Interviewer: The target is prephenate dehydrogenase from Idiomarinaceae.

Its sequence is: MSDNLETVENKLQEHLQQLYRQVIDADQYLDDLRQQGKAKFQGIFAEQTVFESTGNRFQPYLNEIAANFEKWQHDKEDEQQLQLLVQQLQLMTETLARLKVIRQAG

The starting minibinder is: QNGKFSKTRLKLLIKLGAILGADVEEFIEEVKDDADDEEIKEELIELARRTFKEFEEFRKRNA

In silico complex, binder last:
């Protein structure tokens, strides 16, 4: 498990870099929709309690994930921090995927 | 505790690995080595395979 934990940590670091690119693209799309008057997307993650951030863009939420990842790196035995990180990553991943499906459909 | 990962921590690491696209076989090997109870071991292995497959299919739909 110790070698697998290091592997997971490295993959998460790489995944966060990929998410930054996806978030830039997603936030640009949301900005475009708002300029066209087509979207009333006021909150990225309505009805959730896993993020302290709020807003209509993805970037602040990704920044929060990155900060929590750094905290977990310094205390990898913290199960509550790991649970929060997993919940945040899952919600971010699912929401970006739903947005991508919406973009492709229309 | 005896220095092995708890069932809860193993479940969290399985989900994280699945989200990240990690190698499911490495997680299955870890469960075989770390789980104390054969029923828990079988439960976690089944969870790992199902969870990794679900996220793999999720990624394919969104590719």
């Amino acid at each position: 498990m110790s070698d697998n934990l290091e592997t997971v940590e490295n993959k998460l670091q790489e995944h966060l870099q990929q998410l930054y690119r996806q978030v830039i693209d997603a936030d640009q799309y949301l900005d475009d929709l708002r300029q066209q008057g087509k979207a009333k997307f006021q909150g990225i993650f309505a009805e959730q309690t896993v993020f302290e951030s709020t807003g209509n863009r993805f970037q602040p939420y990704l920044n929060e994930i990155a900060a929590n990842f750094e905290k977990w790196q310094h205390d990898k035995e913290d199960e509550q921090q790991l649970q929060l990180l997993v919940q945040q990553l899952q919600l971010m991943t699912e929401t970006l995927a739903r947005l991508k499906v919406i973009r492709q459909a229309g | 505790q005896n220095g092995k990962f708890s069932k809860t921590r193993l479940k969290l690491l399985i989900k994280l690995g699945a989200i990240l696209g990690a190698d499911v076989e490495e997680f299955i090997e870890e469960v075989k080595d770390d789980a104390d109870d054969e029923e828990i071991k079988e439960e976690l292995i089944e969870l790992a395979r199902r969870t990794f497959k679900e996220f793999e299919e999720f990624r394919k739909r969104n590719a």

Designer: All structures and effects on binding here are a prediction model's presumably reasonable guesses, not measurements.

Interviewer: Compare the binder mutant carrying Lys15→Ser and Ile19→Leu with the starting sequence. Which binds more tightly?

Designer: The starting sequence is predicted to, so it remains the parent sequence. In its first helix, Lys15 rests against target Val86 and hydrogen-bonds to target Gln90, which Ile19 also touches. The mutant has no reliable placement, and neither mutation can be blamed alone.

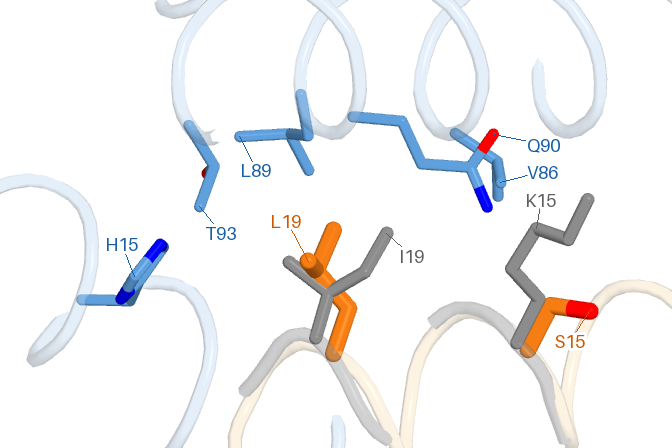
Ile19→Leu and Lys15→Ser near target Val86 and Gln90, with old side chains gray, new ones orange and target residues blue. Dashes in these pictures mark polar contacts in a single prediction; the text follows the consensus of the predictions, so the two can differ.

Interviewer: Is Lys15→His with Asn62→Tyr harmful or helpful to the complex?

Designer: Harmful, by prediction. Besides replacing Lys15, this removes a third-helix asparagine that touches target Ala97 and hydrogen-bonds through its backbone to target Lys100. Where the new rings would sit is uncertain, leaving the cause open.

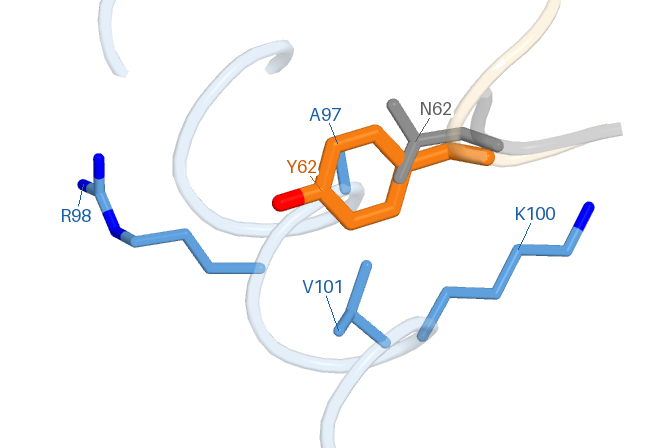
Asn62→Tyr, laid onto the parent sequence's pose, near target Ala97 and Lys100.

Interviewer: Is the binder worse after Phe5→His?

Designer: No, it is expected to bind about the same. This loop phenylalanine only grazes target Met1, and histidine finds no lasting partner, so there seems little to lose. Phe5 stays.

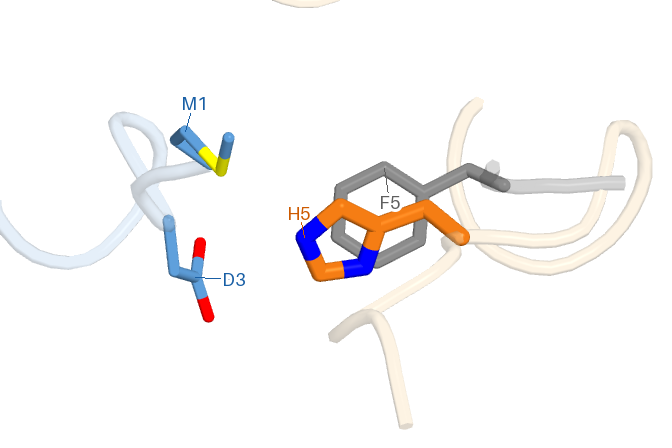
Phe5→His near target Met1 and Asp3.

Interviewer: Which binds more tightly, the parent sequence or a mutant with Gln1→Asn and Glu30→Gln?

Designer: The mutant is predicted to, and both mutations carry forward. Binder position 1 makes no stable contact either way. In the second helix, Glu30 hydrogen-bonds to target Asn4, while Gln30 lies against target Ser2 and Asn4. Losing the charge may suit this polar patch, but the mutations' effects aren't separated.

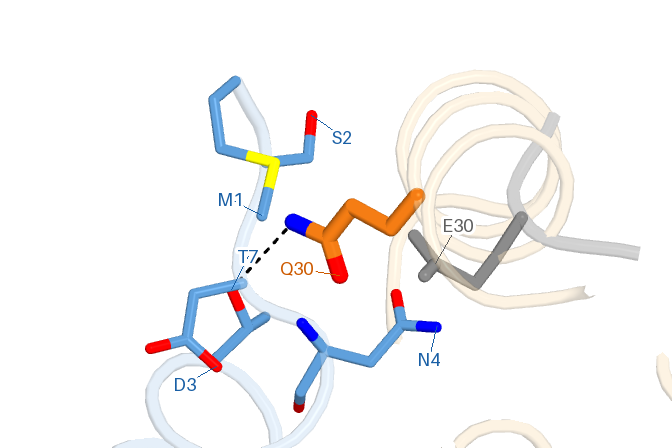
Glu30→Gln near target Ser2, Asp3 and Asn4.

Interviewer: Does Leu16→Gln with Asn62→Ser help or harm?

Designer: It greatly harms predicted binding. The binder's Leu16 nestles among target Val8, Leu12 and Val86, while its Asn62 meets target Ala97. The mutant cannot be placed with confidence. A polar amide in that hydrophobic patch is a plausible cost, though the serine may contribute.

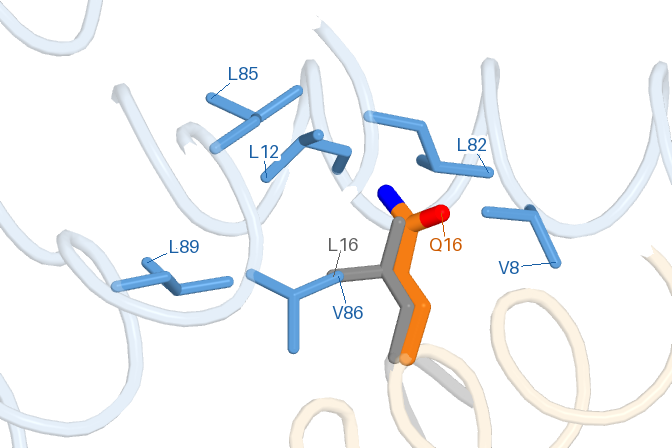
Leu16→Gln, laid onto the parent sequence's pose, near target Val8, Leu12 and Val86.

Interviewer: Is binding worse after Leu20→Met and Phe55→Ile?

Designer: Yes, far worse in the prediction. The binder's Leu20, in the first helix, contacts target Lys11, Leu12 and His15, and its Phe55, in the third, leans on target Gln90. Both replacements remain hydrophobic, suggesting a problem of shape, but no dependable arrangement emerges to show it.

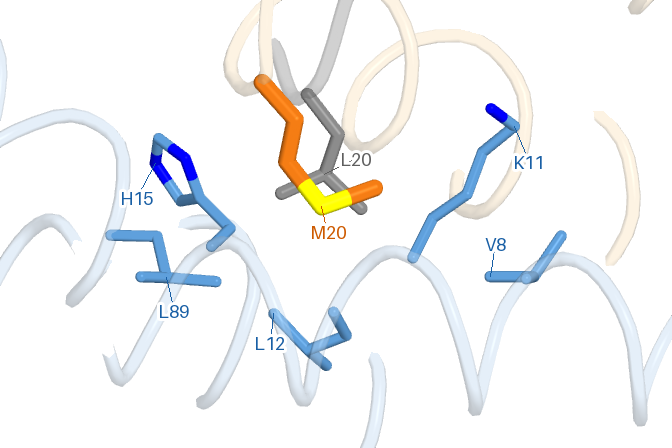
Leu20→Met near target Lys11, Leu12 and His15.

Interviewer: Now compare Leu20→Met plus Phe27→Tyr with the parent sequence. Which holds the target more tightly?

Designer: The mutant, as modelled, and it becomes the parent sequence. Met20 keeps leucine's partners. In the second helix, Phe27 lies against target Asn4 and Val8, whereas Tyr27 only brushes that valine. Binder Gln30 gains a hydrogen bond to target Asn4, and binder Leu16 loses target Val8. Neither mutation earns sole credit, but methionine can evidently fit, casting suspicion on the earlier Phe55→Ile.

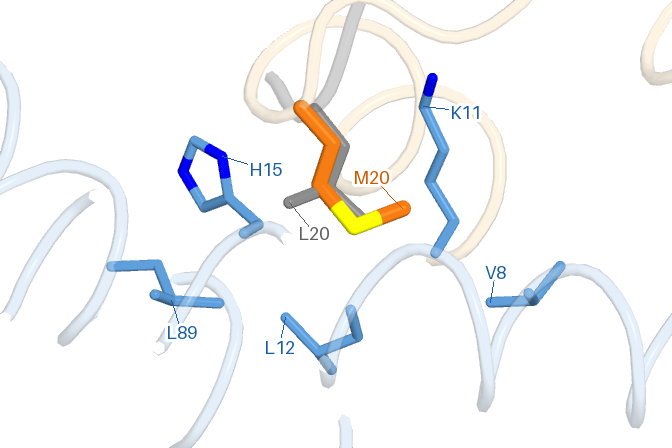
Leu20→Met with target Val8, Lys11, Leu12 and His15.

Interviewer: Is Met20→Phe harmful or helpful?

Designer: Very harmful to computed binding. Methionine fits against target Lys11, Leu12 and His15, while the phenylalanine mutant finds no convincing position. Since leucine also fits, I infer that this site accepts an aliphatic chain more readily than a broad, rigid ring.

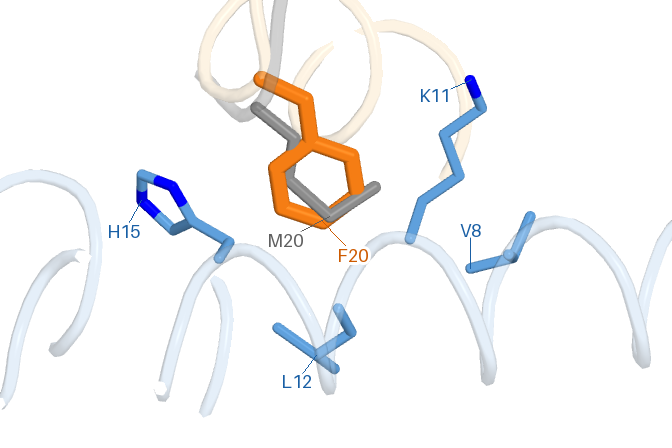
Met20→Phe near target Lys11, Leu12 and His15.

Interviewer: Does Lys15→Glu make a worse binder?

Designer: No, predicted binding is about the same. Glutamate loses the hydrogen bond to target Gln90 and only skims target Val86. Binder Phe5 also loses target Leu5, and binder Arg9 loses target Lys76 and Glu77. Lys15 stays, but tolerance of a charge reversal suggests it is dispensable.

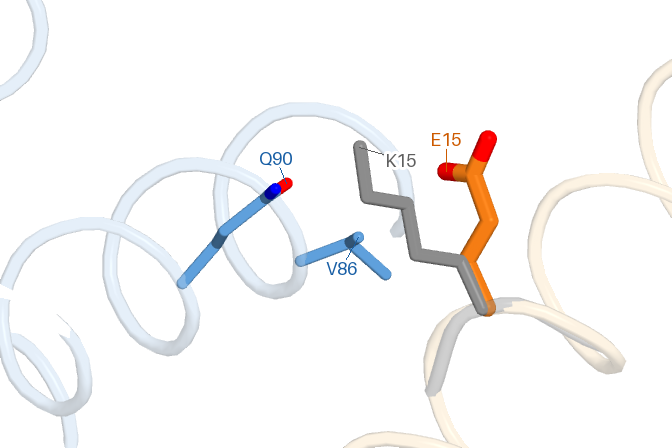
Lys15→Glu near target Val86 and Gln90.

Interviewer: Between the Asp34→Asn mutant and the parent sequence, which binds more tightly?

Designer: The prediction favors the mutant, so Asn34 is kept. The second-helix aspartate has no steady partner, and asparagine just reaches target Asn4, while binder Gln30 loses its hydrogen bond there. Those contacts don't explain the gain. Shedding negative charge near the target's acidic amino-terminal stretch might.

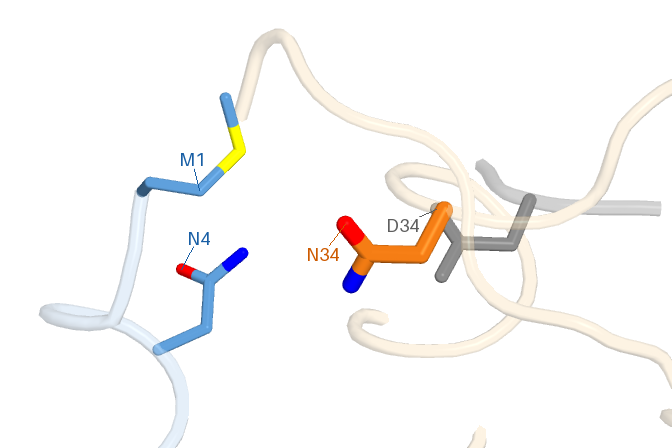
Asp34→Asn near target Met1 and Asn4.

Interviewer: Is Leu13→Tyr with Asn62→Leu good or bad for the complex?

Designer: Bad, by prediction. The binder's Leu13 bridges target Leu5 and Leu82, but tyrosine keeps only the former. Leu62 adds target Gln22 and Leu96 to Ala97. Elsewhere the first helix gains contacts, while those with target Glu77 and Val8 disappear. New contacts need not mean improvement, and either mutation could be responsible.

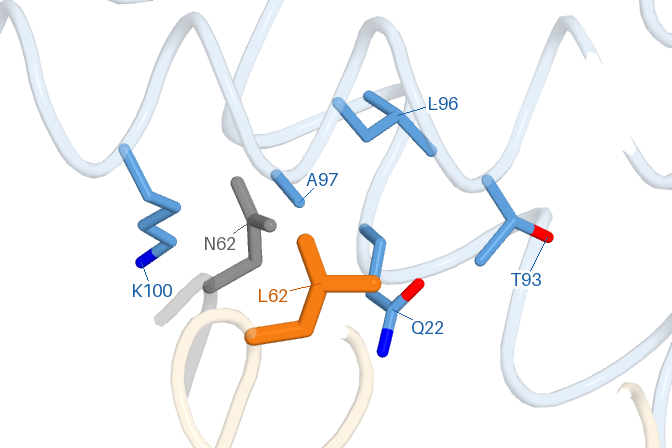
Asn62→Leu, with the old binder laid onto the new pose, near target Gln22, Leu96 and Ala97.

Interviewer: Is the binder worse after Leu12→Ile in its first helix?

Designer: Yes, it is expected to bind far worse. Isoleucine keeps target Leu82 and Gln83 and adds Val86, but binder Leu13 loses target Leu82, and binder Tyr27 loses target Val8. Branching next to the backbone may disturb the helix's fit, although the contact changes look modest for such a drop.

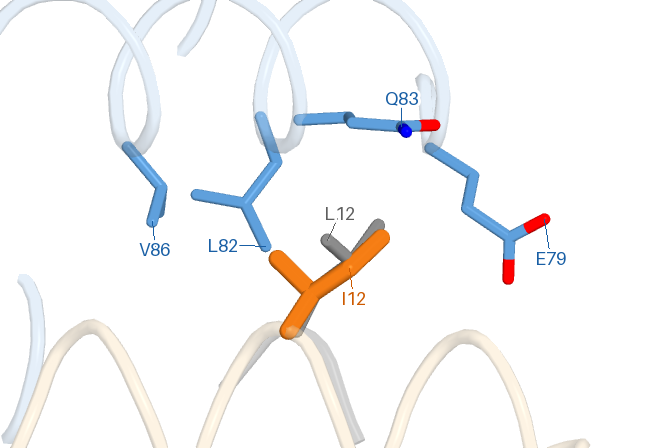
Leu12→Ile near target Leu82, Gln83 and Val86.

Interviewer: Compare Tyr27→Thr with the parent sequence. Which binds more tightly?

Designer: Neither; their predictions look equivalent. Tyrosine rests on target Val8, and threonine makes no lasting contact, so the ring appears to add little here. The parent sequence keeps Tyr27.

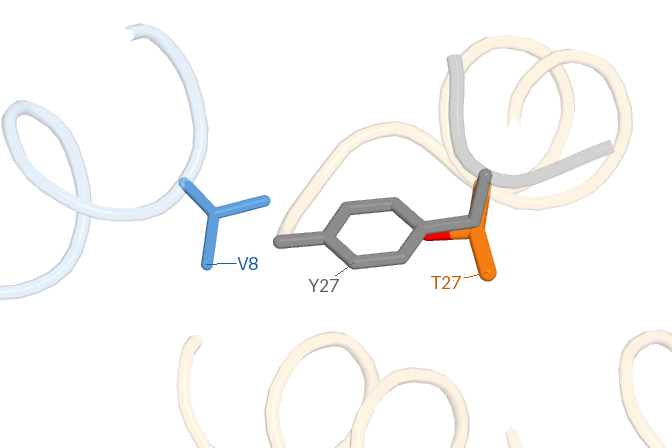
Tyr27→Thr near target Val8.

Interviewer: Are Arg9→Lys and Leu16→Phe together helpful or harmful?

Designer: Strongly harmful, as computed. In the first helix, Arg9 hydrogen-bonds to the backbone of target Lys76 and lies along target Glu77 and Glu79. Binder Leu16 meets target Leu12 and Val86. The mutant's placement is unresolved. Lysine keeps the charge but has less reach, and phenylalanine may crowd the hydrophobic patch, so both are suspects.

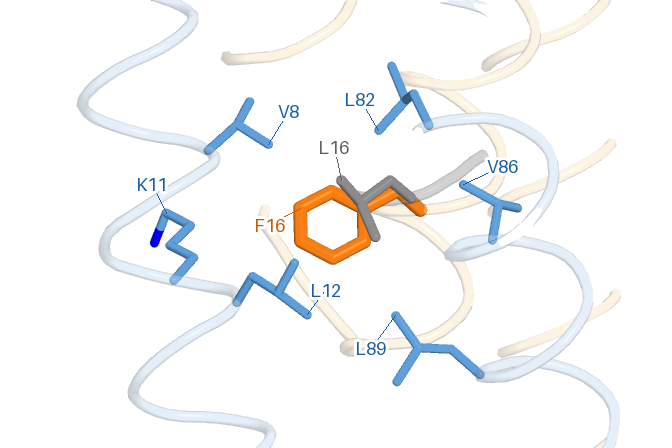
Leu16→Phe near target Val8, Leu12 and Val86.

Interviewer: Is binding weaker with Arg9→Leu and Leu12→Arg?

Designer: Yes, it is predicted to be much weaker, with no trustworthy bound structure. A leucine side chain cannot supply Arg9's hydrogen bond, and arginine brings charge to where binder Leu12 meets target Leu82 and Gln83. Either mismatch could matter.

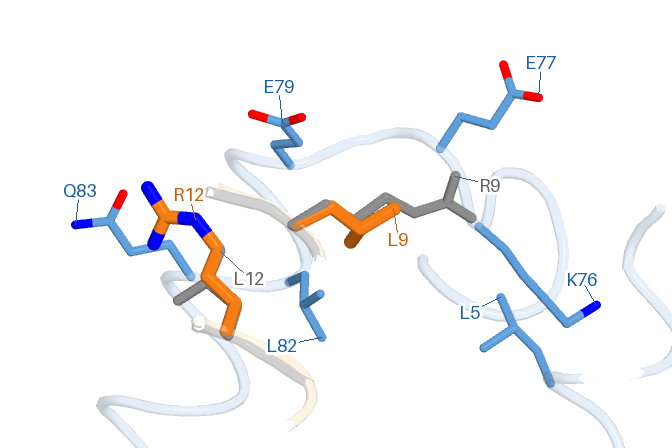
Arg9→Leu and Leu12→Arg, laid onto the parent sequence's pose, near target Lys76, Glu79 and Leu82.

Interviewer: Which is the tighter binder, the Arg9→Met mutant or the parent sequence?

Designer: The parent sequence, by prediction. Methionine touches target Glu79 and Leu82 but gives up Lys76 and Glu77. Among other shifts, binder Leu13 trades target Leu82 for Val8, and binder Glu26 gains a salt bridge with target Lys11. These apparently fail to make up for arginine's fit beside the acidic residues.

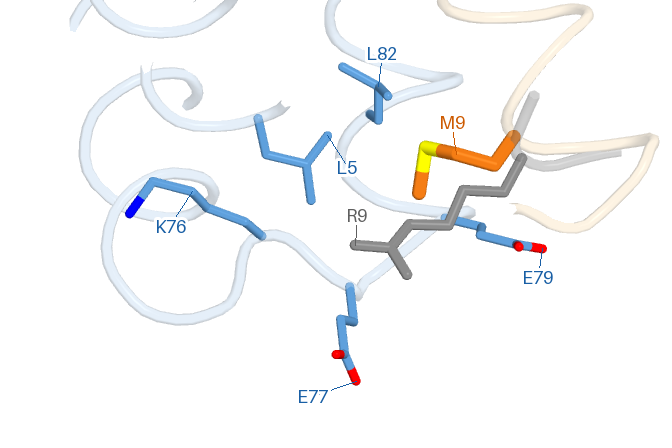
Arg9→Met near target Lys76, Glu77, Glu79 and Leu82.

Interviewer: Does Asn1→Gly with Arg9→Gln harm or help the complex?

Designer: It does considerable harm in the prediction. Binder position 1 still has no stable partner. Gln9 keeps the hydrogen bond to target Lys76 and the contact with Glu79, but loses Glu77. That hydrogen bond alone seems insufficient, and arginine's charge and reach may matter, though an effect of glycine isn't excluded.

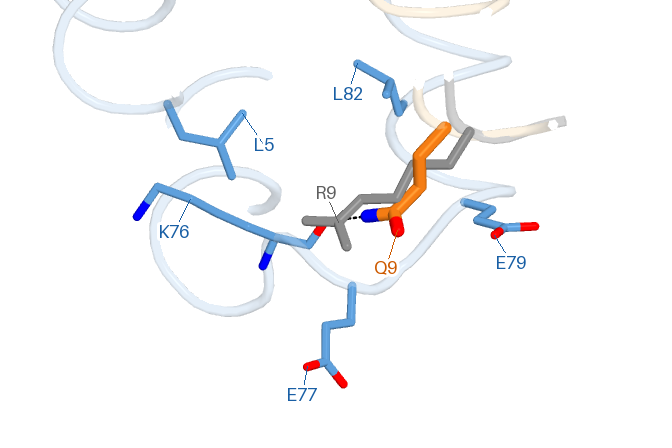
Arg9→Gln near target Lys76, Glu77 and Glu79.

Interviewer: Is the binder worse after Leu12→Gln and Leu16→Tyr?

Designer: Yes, modelled binding is far worse. These binder leucines cover target Leu82, Gln83, Leu12 and Val86, and the mutant has no clear docking position. Added polarity and bulk probably suit this largely hydrophobic surface poorly, but each mutation's share is unknown.

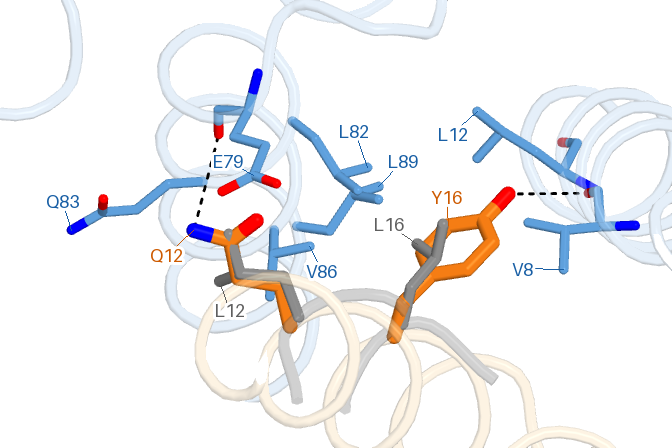
Leu16→Tyr and Leu12→Gln near target Leu12, Leu82, Gln83 and Val86.

Interviewer: Compare Leu16→Val plus Ala63→Ser with the parent sequence. Which binds more tightly?

Designer: The parent sequence is expected to. Leucine sits firmly against target Leu12 and Val86, whereas valine only grazes them and target Val8 and Leu82. Binder position 63 skims target Lys100 and Gln104 either way. Valine may be too short, despite new contacts from binder Leu12 and Asn62, but its effect isn't isolated.

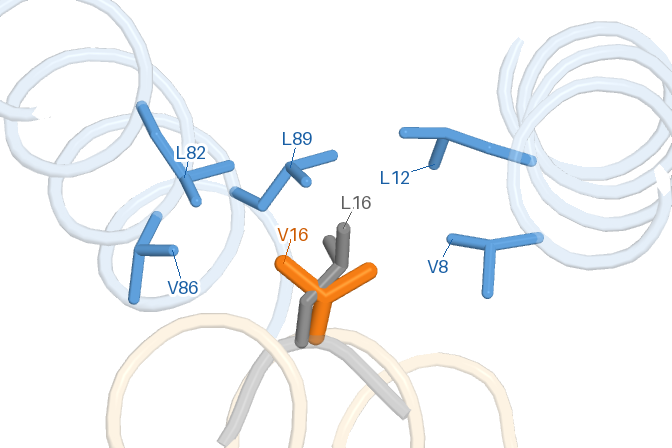
Leu16→Val near target Val8, Leu12, Leu82 and Val86.

Interviewer: Which sequence ranks best overall?

Designer: The one carrying Gln1→Asn, Leu20→Met, Phe27→Tyr, Glu30→Gln and Asp34→Asn, which is predicted to bind far better than the start.

Its sequence is: NNGKFSKTRLKLLIKLGAIMGADVEEYIEQVKDNADDEEIKEELIELARRTFKEFEEFRKRNA

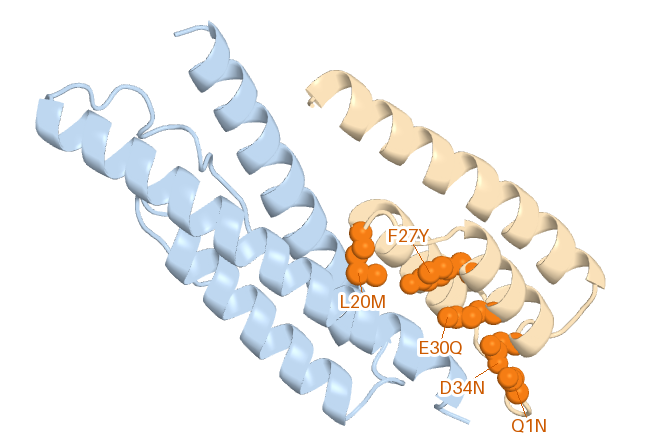
The whole final complex, with the target pale blue, the binder pale orange and side chains that differ from the start as orange spheres.

Interviewer: What does this target want from a binder?

Designer: The predictions favor an interface built on the binder's first helix. That means arginine at position 9, beside target Lys76, Glu77 and Glu79, and leucines at 12, 13 and 16 against the hydrophobic surface of target Leu5, Leu12, Leu82 and Val86. At binder position 20, methionine or leucine fits against target Lys11, Leu12 and His15.

In the third helix, Phe55 meets target Gln90, and the binder's Phe58 and Asn62 meet target Ala97, though their individual importance is unsettled. In the second helix, the favored designs have neutral amides at 30 and 34, near target Asn4, with clearer evidence for 34. Binder positions 5, 15 and 27 tolerate the single mutations tried.

The predictions argue against replacing the binder's Arg9, or putting isoleucine at 12 or phenylalanine at 20. Less directly, from paired mutations, they also discourage polar side chains at 12 and 16, and anything much larger or smaller than leucine at 16.